# Side-chain replacements in an antibody Fv against a glyoxalase-like domain-containing protein

The antibody Fv covered a patch of its target, a glyoxalase-like domain-containing protein, made up of a helix, the following strand and nearby loops. This surface combined small and aliphatic side chains with several charged ones. Every structure and binding outcome described here was computed, not measured.

Target sequence: MHRSRIGVVLIDHPDASYDASAAFWAGARGGARRSSEAPGAEPYESLDRLPGEVMLELQRTGAGTPPRVHLDIETDDVEAEVARVTALGATVHERREGYVILADPGGLLFCVVPVQTGDAFAQHATTWE

Starting design: VH: QVQLQESGPGLVKPSETLSLTCTVSGFSVSKHNWHWVRQAPGKGLEWLGVIYILGLTKYNTPFTSRLTISVDTSKNQFSLKLSSVTAADTAVYYCARGRFTYLDHWGQGTLVTVSS VL: EIVLTQSPDFQSVTPKEKVTITCRASQSVSKELHWYQQKPDQSPKLLIKHASKLVSGIPSRFSGSGSGTDFTLTINSLEAEDAATYYCQQSTDGLRTFGQGTKLEIK

Folding the sequences together gives this model.
Amino acid sequence: MHRSRIGVVLIDHPDASYDASAAFWAGARGGARRSSEAPGAEPYESLDRLPGEVMLELQRTGAGTPPRVHLDIETDDVEAEVARVTALGATVHERREGYVILADPGGLLFCVVPVQTGDAFAQHATTWE
Amino acid sequence: QVQLQESGPGLVKPSETLSLTCTVSGFSVSKHNWHWVRQAPGKGLEWLGVIYILGLTKYNTPFTSRLTISVDTSKNQFSLKLSSVTAADTAVYYCARGRFTYLDHWGQGTLVTVSS
Amino acid sequence: EIVLTQSPDFQSVTPKEKVTITCRASQSVSKELHWYQQKPDQSPKLLIKHASKLVSGIPSRFSGSGSGTDFTLTINSLEAEDAATYYCQQSTDGLRTFGQGTKLEIK
């Protein structure tokens, strides 16, 4: 028995388009880009959370990579969640220290990560048997 | 203990459909993904396909037009149908349980000969 | 398409010796490389998962290593019962691909 949910939505941009896209998405949400998180070369920056306290992140990716969106499933048991999603048809793309990158059956990459959202995880996660 | 046992005809005529059933005991067929693998005499292992817990199937490329894998939860079984067989389909057929991305339990295997 | 190439295809071996079998992937499979043993007239048996994790109940003389494209199965101090065909398997492309096999026979 373990718990999981989609806890993070990530907007990925290479460095060349990252800053413009960060400003755009902050504005699209009706706000301004946050200045407090050591901007510039930092790999991640947060926007205001979505309903259910789901994180919305911008991720600076490597040069030449295409802009994309990916999802992170947060969980209190990474191996149990990987077992669950692979039973559904996911494949393991890469195992990292502490988290796993997978592909859905169509090849869309996503991650299974430890809890990211603090107390919101306990409030919103689904329990699996 | 999870146990797997293949059953079905040992002889199939060319152009007909090869049909096998794997009986699962010790665990519910609805809780795991299930694979078929075959081995022609004197040859290596060849993966045929998988059925996942919600019914999604994935087949090895050469078999996509001929292969059907299905589950019967009421009998705790899963099945293979391979249509339009030829002598090249003569092999030992194994059923197996998937765990993560590996196959942790295998049946004994059953020889199917395609001969007129 | 990912291809797994094992070496050697066949090896005649002496008990108590160290035996090394390799598996090379045509592209990176990270650590998603598993090893199976198949004794004559038996079904395959999982030995090693995720490149290096020994399966419960498998003798400690078996070990695995590697990541990316190059993987090794090692049998320290070969036993006569280890005469078998060994297969590597990957799954990173949503398929399951086996290597061609490596047959070990006792001298």

The prefixes H: and L: mark the binder's heavy and light chains, and unprefixed residues belong to the target. Numbering is sequential along each chain. Each variant was made from, and compared with, the best design so far, called the template.

## 1. H:Y52F

H:Tyr52, in CDR-H2, lay against Ala87, Leu88 and Gly89 at the end of the target helix. With phenylalanine in its place, the variant was predicted to bind far more weakly. No reliable complex emerged, so the contacts offered no explanation, although the missing hydroxyl may have had a polar role.

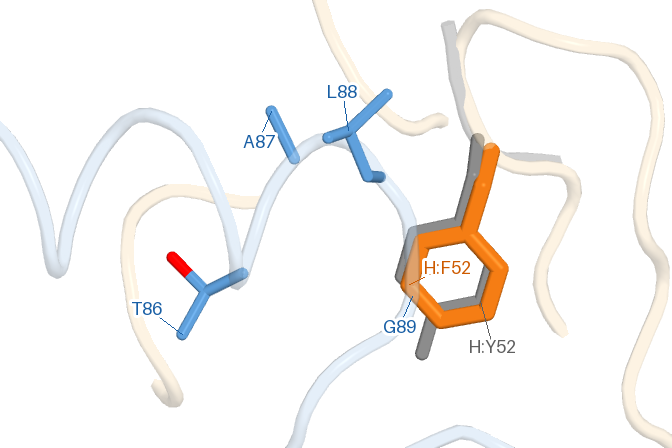
H:Y52F beside Thr86, Ala87, Leu88 and Gly89, with the old side chain gray, the new one orange and target residues blue. Throughout, dashed lines are the polar contacts of just the one model drawn; the text goes by what most predictions agree on, which may be fewer bonds.

## 2. H:L56I

Isoleucine replaced H:Leu56, the CDR-H2 residue resting on Pro105 in a target loop. Predicted binding was much weaker, and the Fv could not be placed with confidence. Since these side chains are isomers, shape probably mattered beyond hydrophobicity alone.

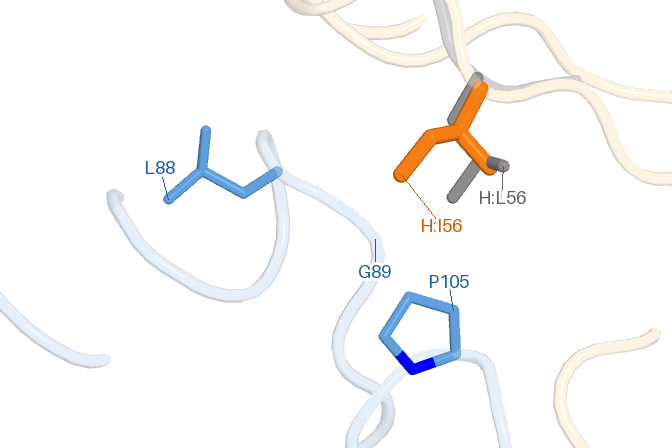
H:L56I with target residues Leu88, Gly89 and Pro105.

## 3. H:Y52W

Tryptophan took the place of H:Tyr52, which touched Ala87, Leu88 and Gly89. This variant was predicted to bind far more weakly, and its position on the target was uncertain. Together with the phenylalanine result, this suggested that the site needed both the size and the hydroxyl of tyrosine.

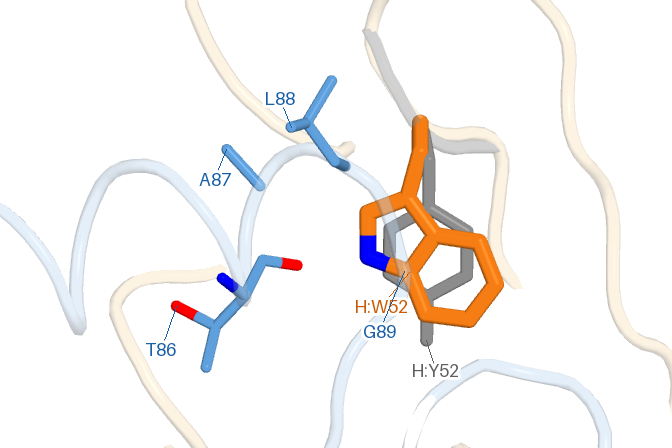
H:Y52W laid onto the template's pose, with Thr86, Ala87, Leu88 and Gly89.

## 4. H:N33P

H:Asn33 in CDR-H1, which only grazed Thr86 and Ala87, became proline. The variant was predicted to bind more tightly and became the template. Proline sat against Ala87, where its nonpolar ring plausibly suited the methyl group better than an amide had. It may also have stiffened the loop.

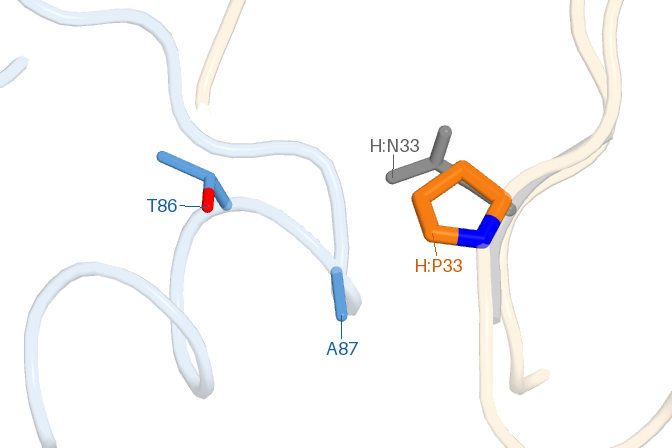
H:N33P with target residues Thr86 and Ala87.

## 5. H:F100D/L:H50F

Aspartate replaced H:Phe100 in CDR-H3, which contacted Glu79, Val82 and Ala83, while phenylalanine replaced L:His50 in CDR-L2, which brushed Arg95. Tighter binding was predicted, and both replacements were carried forward. H:Asp100 formed a salt bridge with Arg95, and L:Phe50 lay against the same residue. An acid and an aromatic ring both suit arginine, which may have outweighed the lost helix contacts, but neither replacement was tested alone.

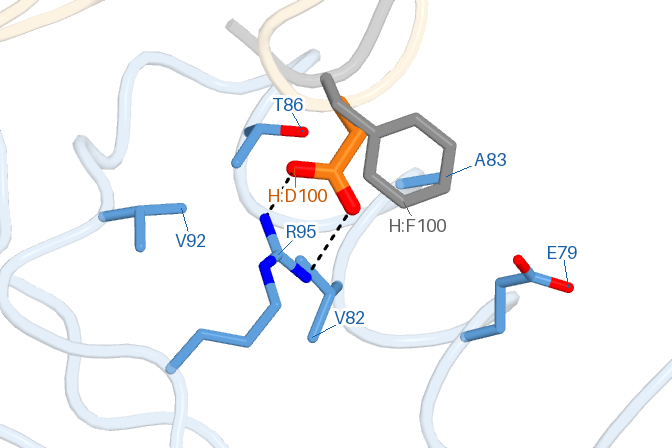
H:F100D with Glu79, Val82, Ala83, Thr86, Val92 and Arg95 of the target.

## 6. L:S91Q

L:Ser91 in CDR-L3 had no consistent contact with the target and was changed to glutamine. The resulting Fv, predicted to bind more tightly, took over as the template. Glutamine made a hydrogen bond to the backbone of Val92, its greater length apparently spanning a gap that serine could not.

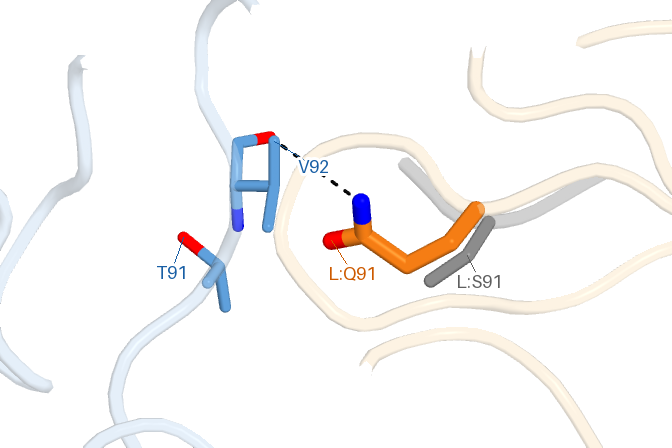
L:S91Q with target residues Thr91 and Val92.

## 7. L:G94L

Leucine was introduced at L:Gly94, a CDR-L3 residue in marginal contact with Thr91. The variant was predicted to bind far more weakly. Leucine reached Gly89, but L:Ser30 lost its contact with Glu94 and its hydrogen bond to the Arg95 backbone, and L:Lys53 lost its salt bridge with Glu79. The added bulk may have displaced the light chain.

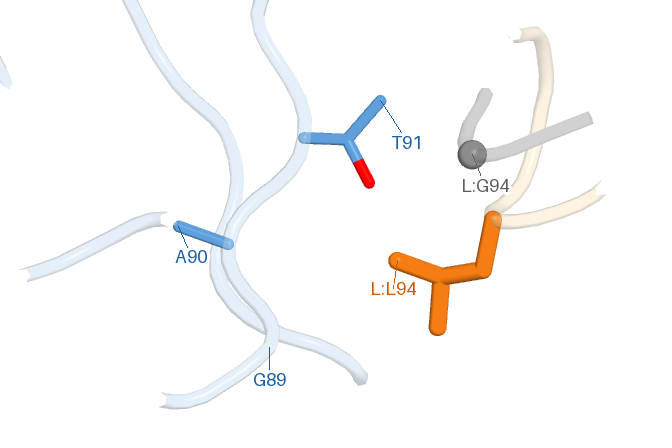
L:G94L with target residues Gly89, Ala90 and Thr91.

## 8. H:I53P

H:Ile53 in CDR-H2 nestled against Ala87 and Leu88 and shared a backbone-to-backbone hydrogen bond with Ala87. Replacing it with proline made predicted binding far weaker, leaving no dependable model of the complex. Proline lacks an amide hydrogen and restricts the backbone, and either property could have disrupted that bond.

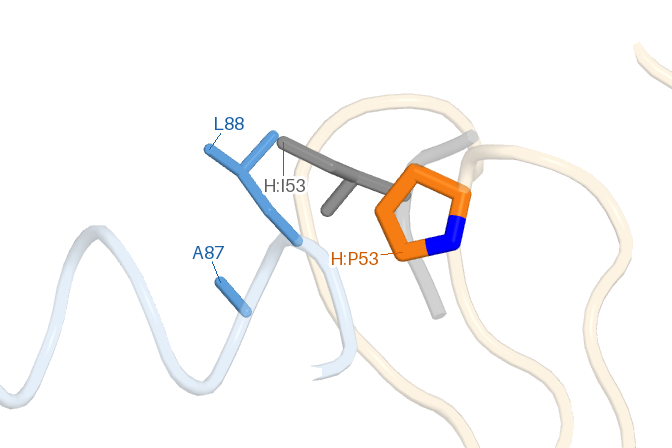
H:I53P with target residues Ala87 and Leu88.

## 9. L:G94S

This variant carried serine in place of L:Gly94, which scarcely met Thr91. It was predicted to bind more weakly. Serine only skimmed Gly89 and Thr91, and the hydrogen bond from L:Gln91 to Val92 disappeared. As even a small side chain carried a cost, the loop probably depended on glycine's compactness or backbone freedom.

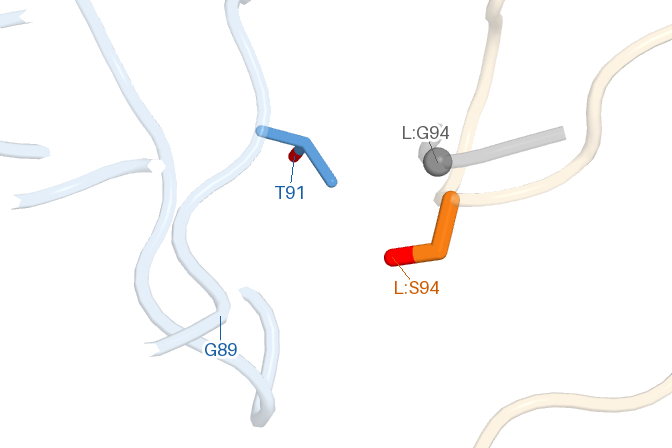
L:G94S with target residues Gly89 and Thr91.

## 10. H:I53F

Phenylalanine replaced H:Ile53, the backbone partner of Ala87 and a neighbor of Leu88. Much weaker binding was predicted, and no trustworthy arrangement of the complex was found. The ring may have been too large for a site that suited a branched aliphatic side chain.

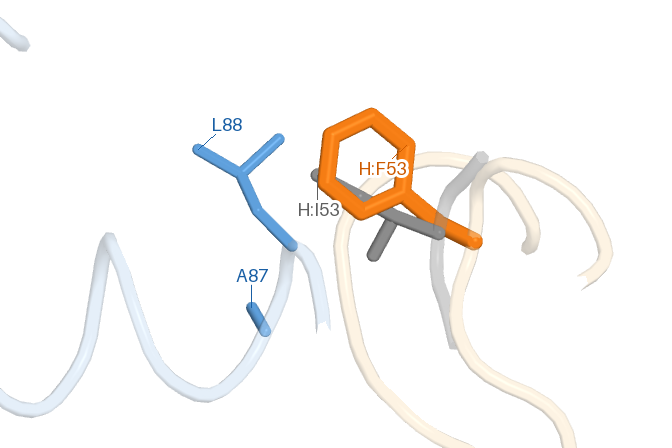
H:I53F with target residues Ala87 and Leu88.

## 11. L:D93L

L:Asp93 in CDR-L3, lightly touching Thr91, was exchanged for leucine. The variant was predicted to bind more weakly than the template. Leucine engaged Thr91 no better, and L:Ser30 lost its contacts with Glu94 and Arg95. A larger, nonpolar residue may have unsettled the neighboring loops, though the local contacts did not show how.

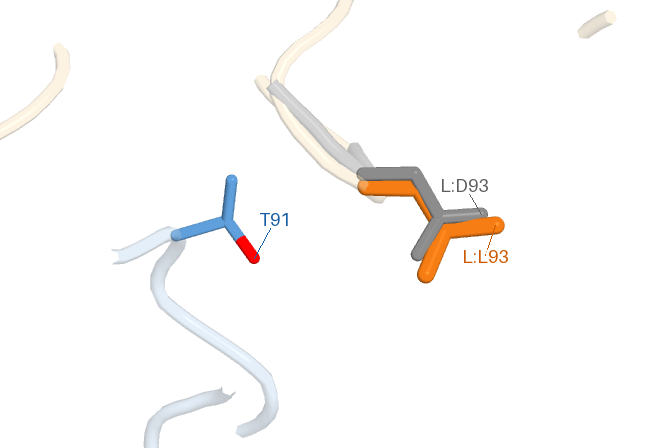
L:D93L with target residue Thr91.

## 12. L:D93S

Serine replaced L:Asp93 at its glancing contact with Thr91. Predicted binding was essentially unchanged, and the template was retained. Serine made the same faint contact, suggesting that a small polar residue sufficed and the charge was dispensable.

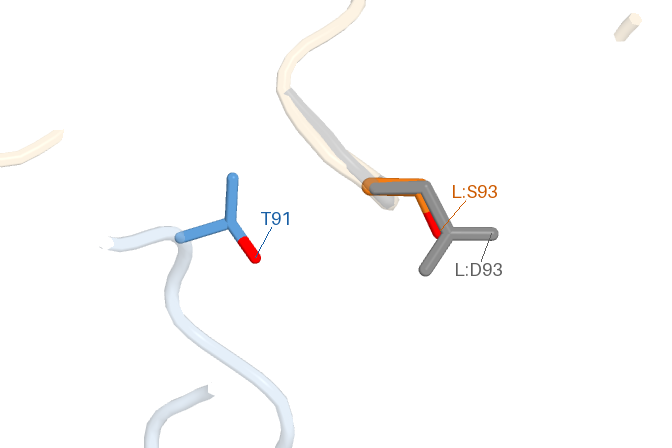
L:D93S with target residue Thr91.

## 13. H:L54V

H:Leu54 in CDR-H2, which leaned on Leu88, was shortened to valine. This Fv was predicted to bind more weakly. Valine still met Leu88, but both L:Ser30 contacts and the L:Gln91 hydrogen bond were lost. Keeping a shorter side chain against the helix may have tilted the Fv away from the strand.

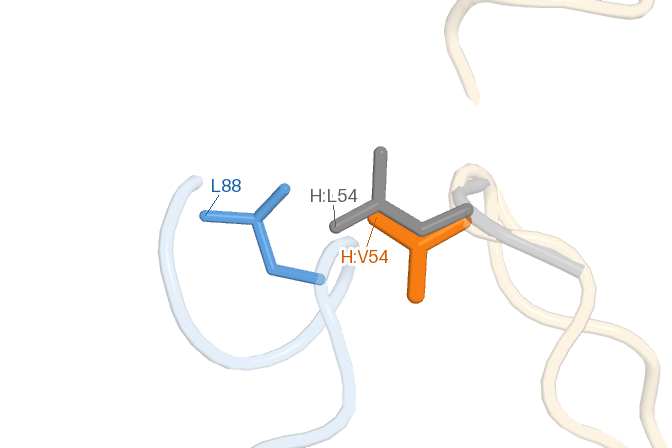
H:L54V with target residue Leu88.

## 14. L:E32L

L:Glu32 in CDR-L1 touched Val92 and formed a salt bridge with Arg95. With leucine there, the variant was predicted to bind far more weakly. The Val92 contact survived, but the salt bridge and both L:Ser30 contacts did not. The carboxylate therefore appeared to hold this loop against the strand.

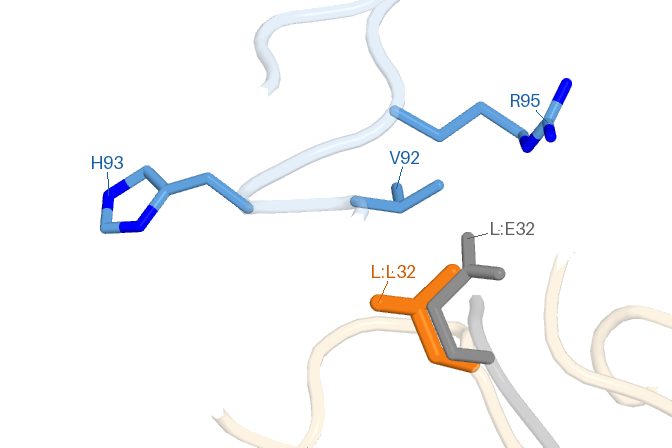
L:E32L with target residues Val92, His93 and Arg95.

## 15. L:S30E

Glutamate replaced L:Ser30 in CDR-L1, which contacted Glu94 and hydrogen-bonded to the Arg95 backbone. The prediction was for far weaker binding. The new carboxylate lay close to Glu94, while L:Glu32 and L:Gln91 lost their contacts with Val92 and L:Lys53 lost its salt bridge with Glu79. Repulsion between like charges probably shifted the light chain.

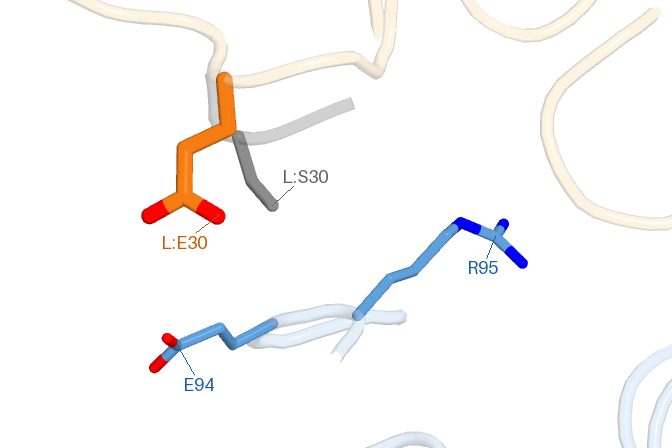
L:S30E with target residues Glu94 and Arg95.

## Final design and preferences of the target

The best design was variant 6, carrying H:N33P/H:F100D/L:H50F/L:S91Q. It was predicted to bind far more tightly than the starting design, with a confidently modelled interface.

Final design: VH: QVQLQESGPGLVKPSETLSLTCTVSGFSVSKHPWHWVRQAPGKGLEWLGVIYILGLTKYNTPFTSRLTISVDTSKNQFSLKLSSVTAADTAVYYCARGRDTYLDHWGQGTLVTVSS VL: EIVLTQSPDFQSVTPKEKVTITCRASQSVSKELHWYQQKPDQSPKLLIKFASKLVSGIPSRFSGSGSGTDFTLTINSLEAEDAATYYCQQQTDGLRTFGQGTKLEIK

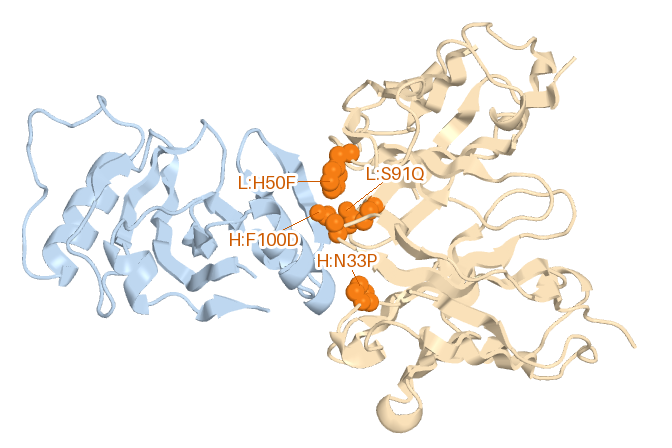
The whole final complex, with the target pale blue, the binder pale orange and side chains that differ from the start as orange spheres.

Around the end of the helix, the predictions favored closely fitting, largely nonpolar side chains: H:Pro33 on Ala87, H:Tyr52 on Ala87 and Gly89, H:Ile53 and H:Leu54 on Leu88, and H:Leu56 on nearby Pro105. H:Ile53 also supplied a backbone hydrogen bond to Ala87. Further along the helix, H:Arg99 contacted Ala83, and L:Lys49 and L:Lys53 paired with Glu79.

Along the strand, they favored surrounding Arg95 with two acids, L:Glu32 and H:Asp100, and the ring of L:Phe50, although the last two were assessed only together. Neutral polar side chains at L:Ser30 and L:Gln91 provided hydrogen bonds to the target backbone. Glycine was preferred at L:94, and either aspartate or serine served at L:93.

The predictions argued against placing an acid beside Glu94, removing the charge of L:Glu32, adding leucine at L:93 or L:94, and reshaping the CDR-H2 contact residues, even conservatively.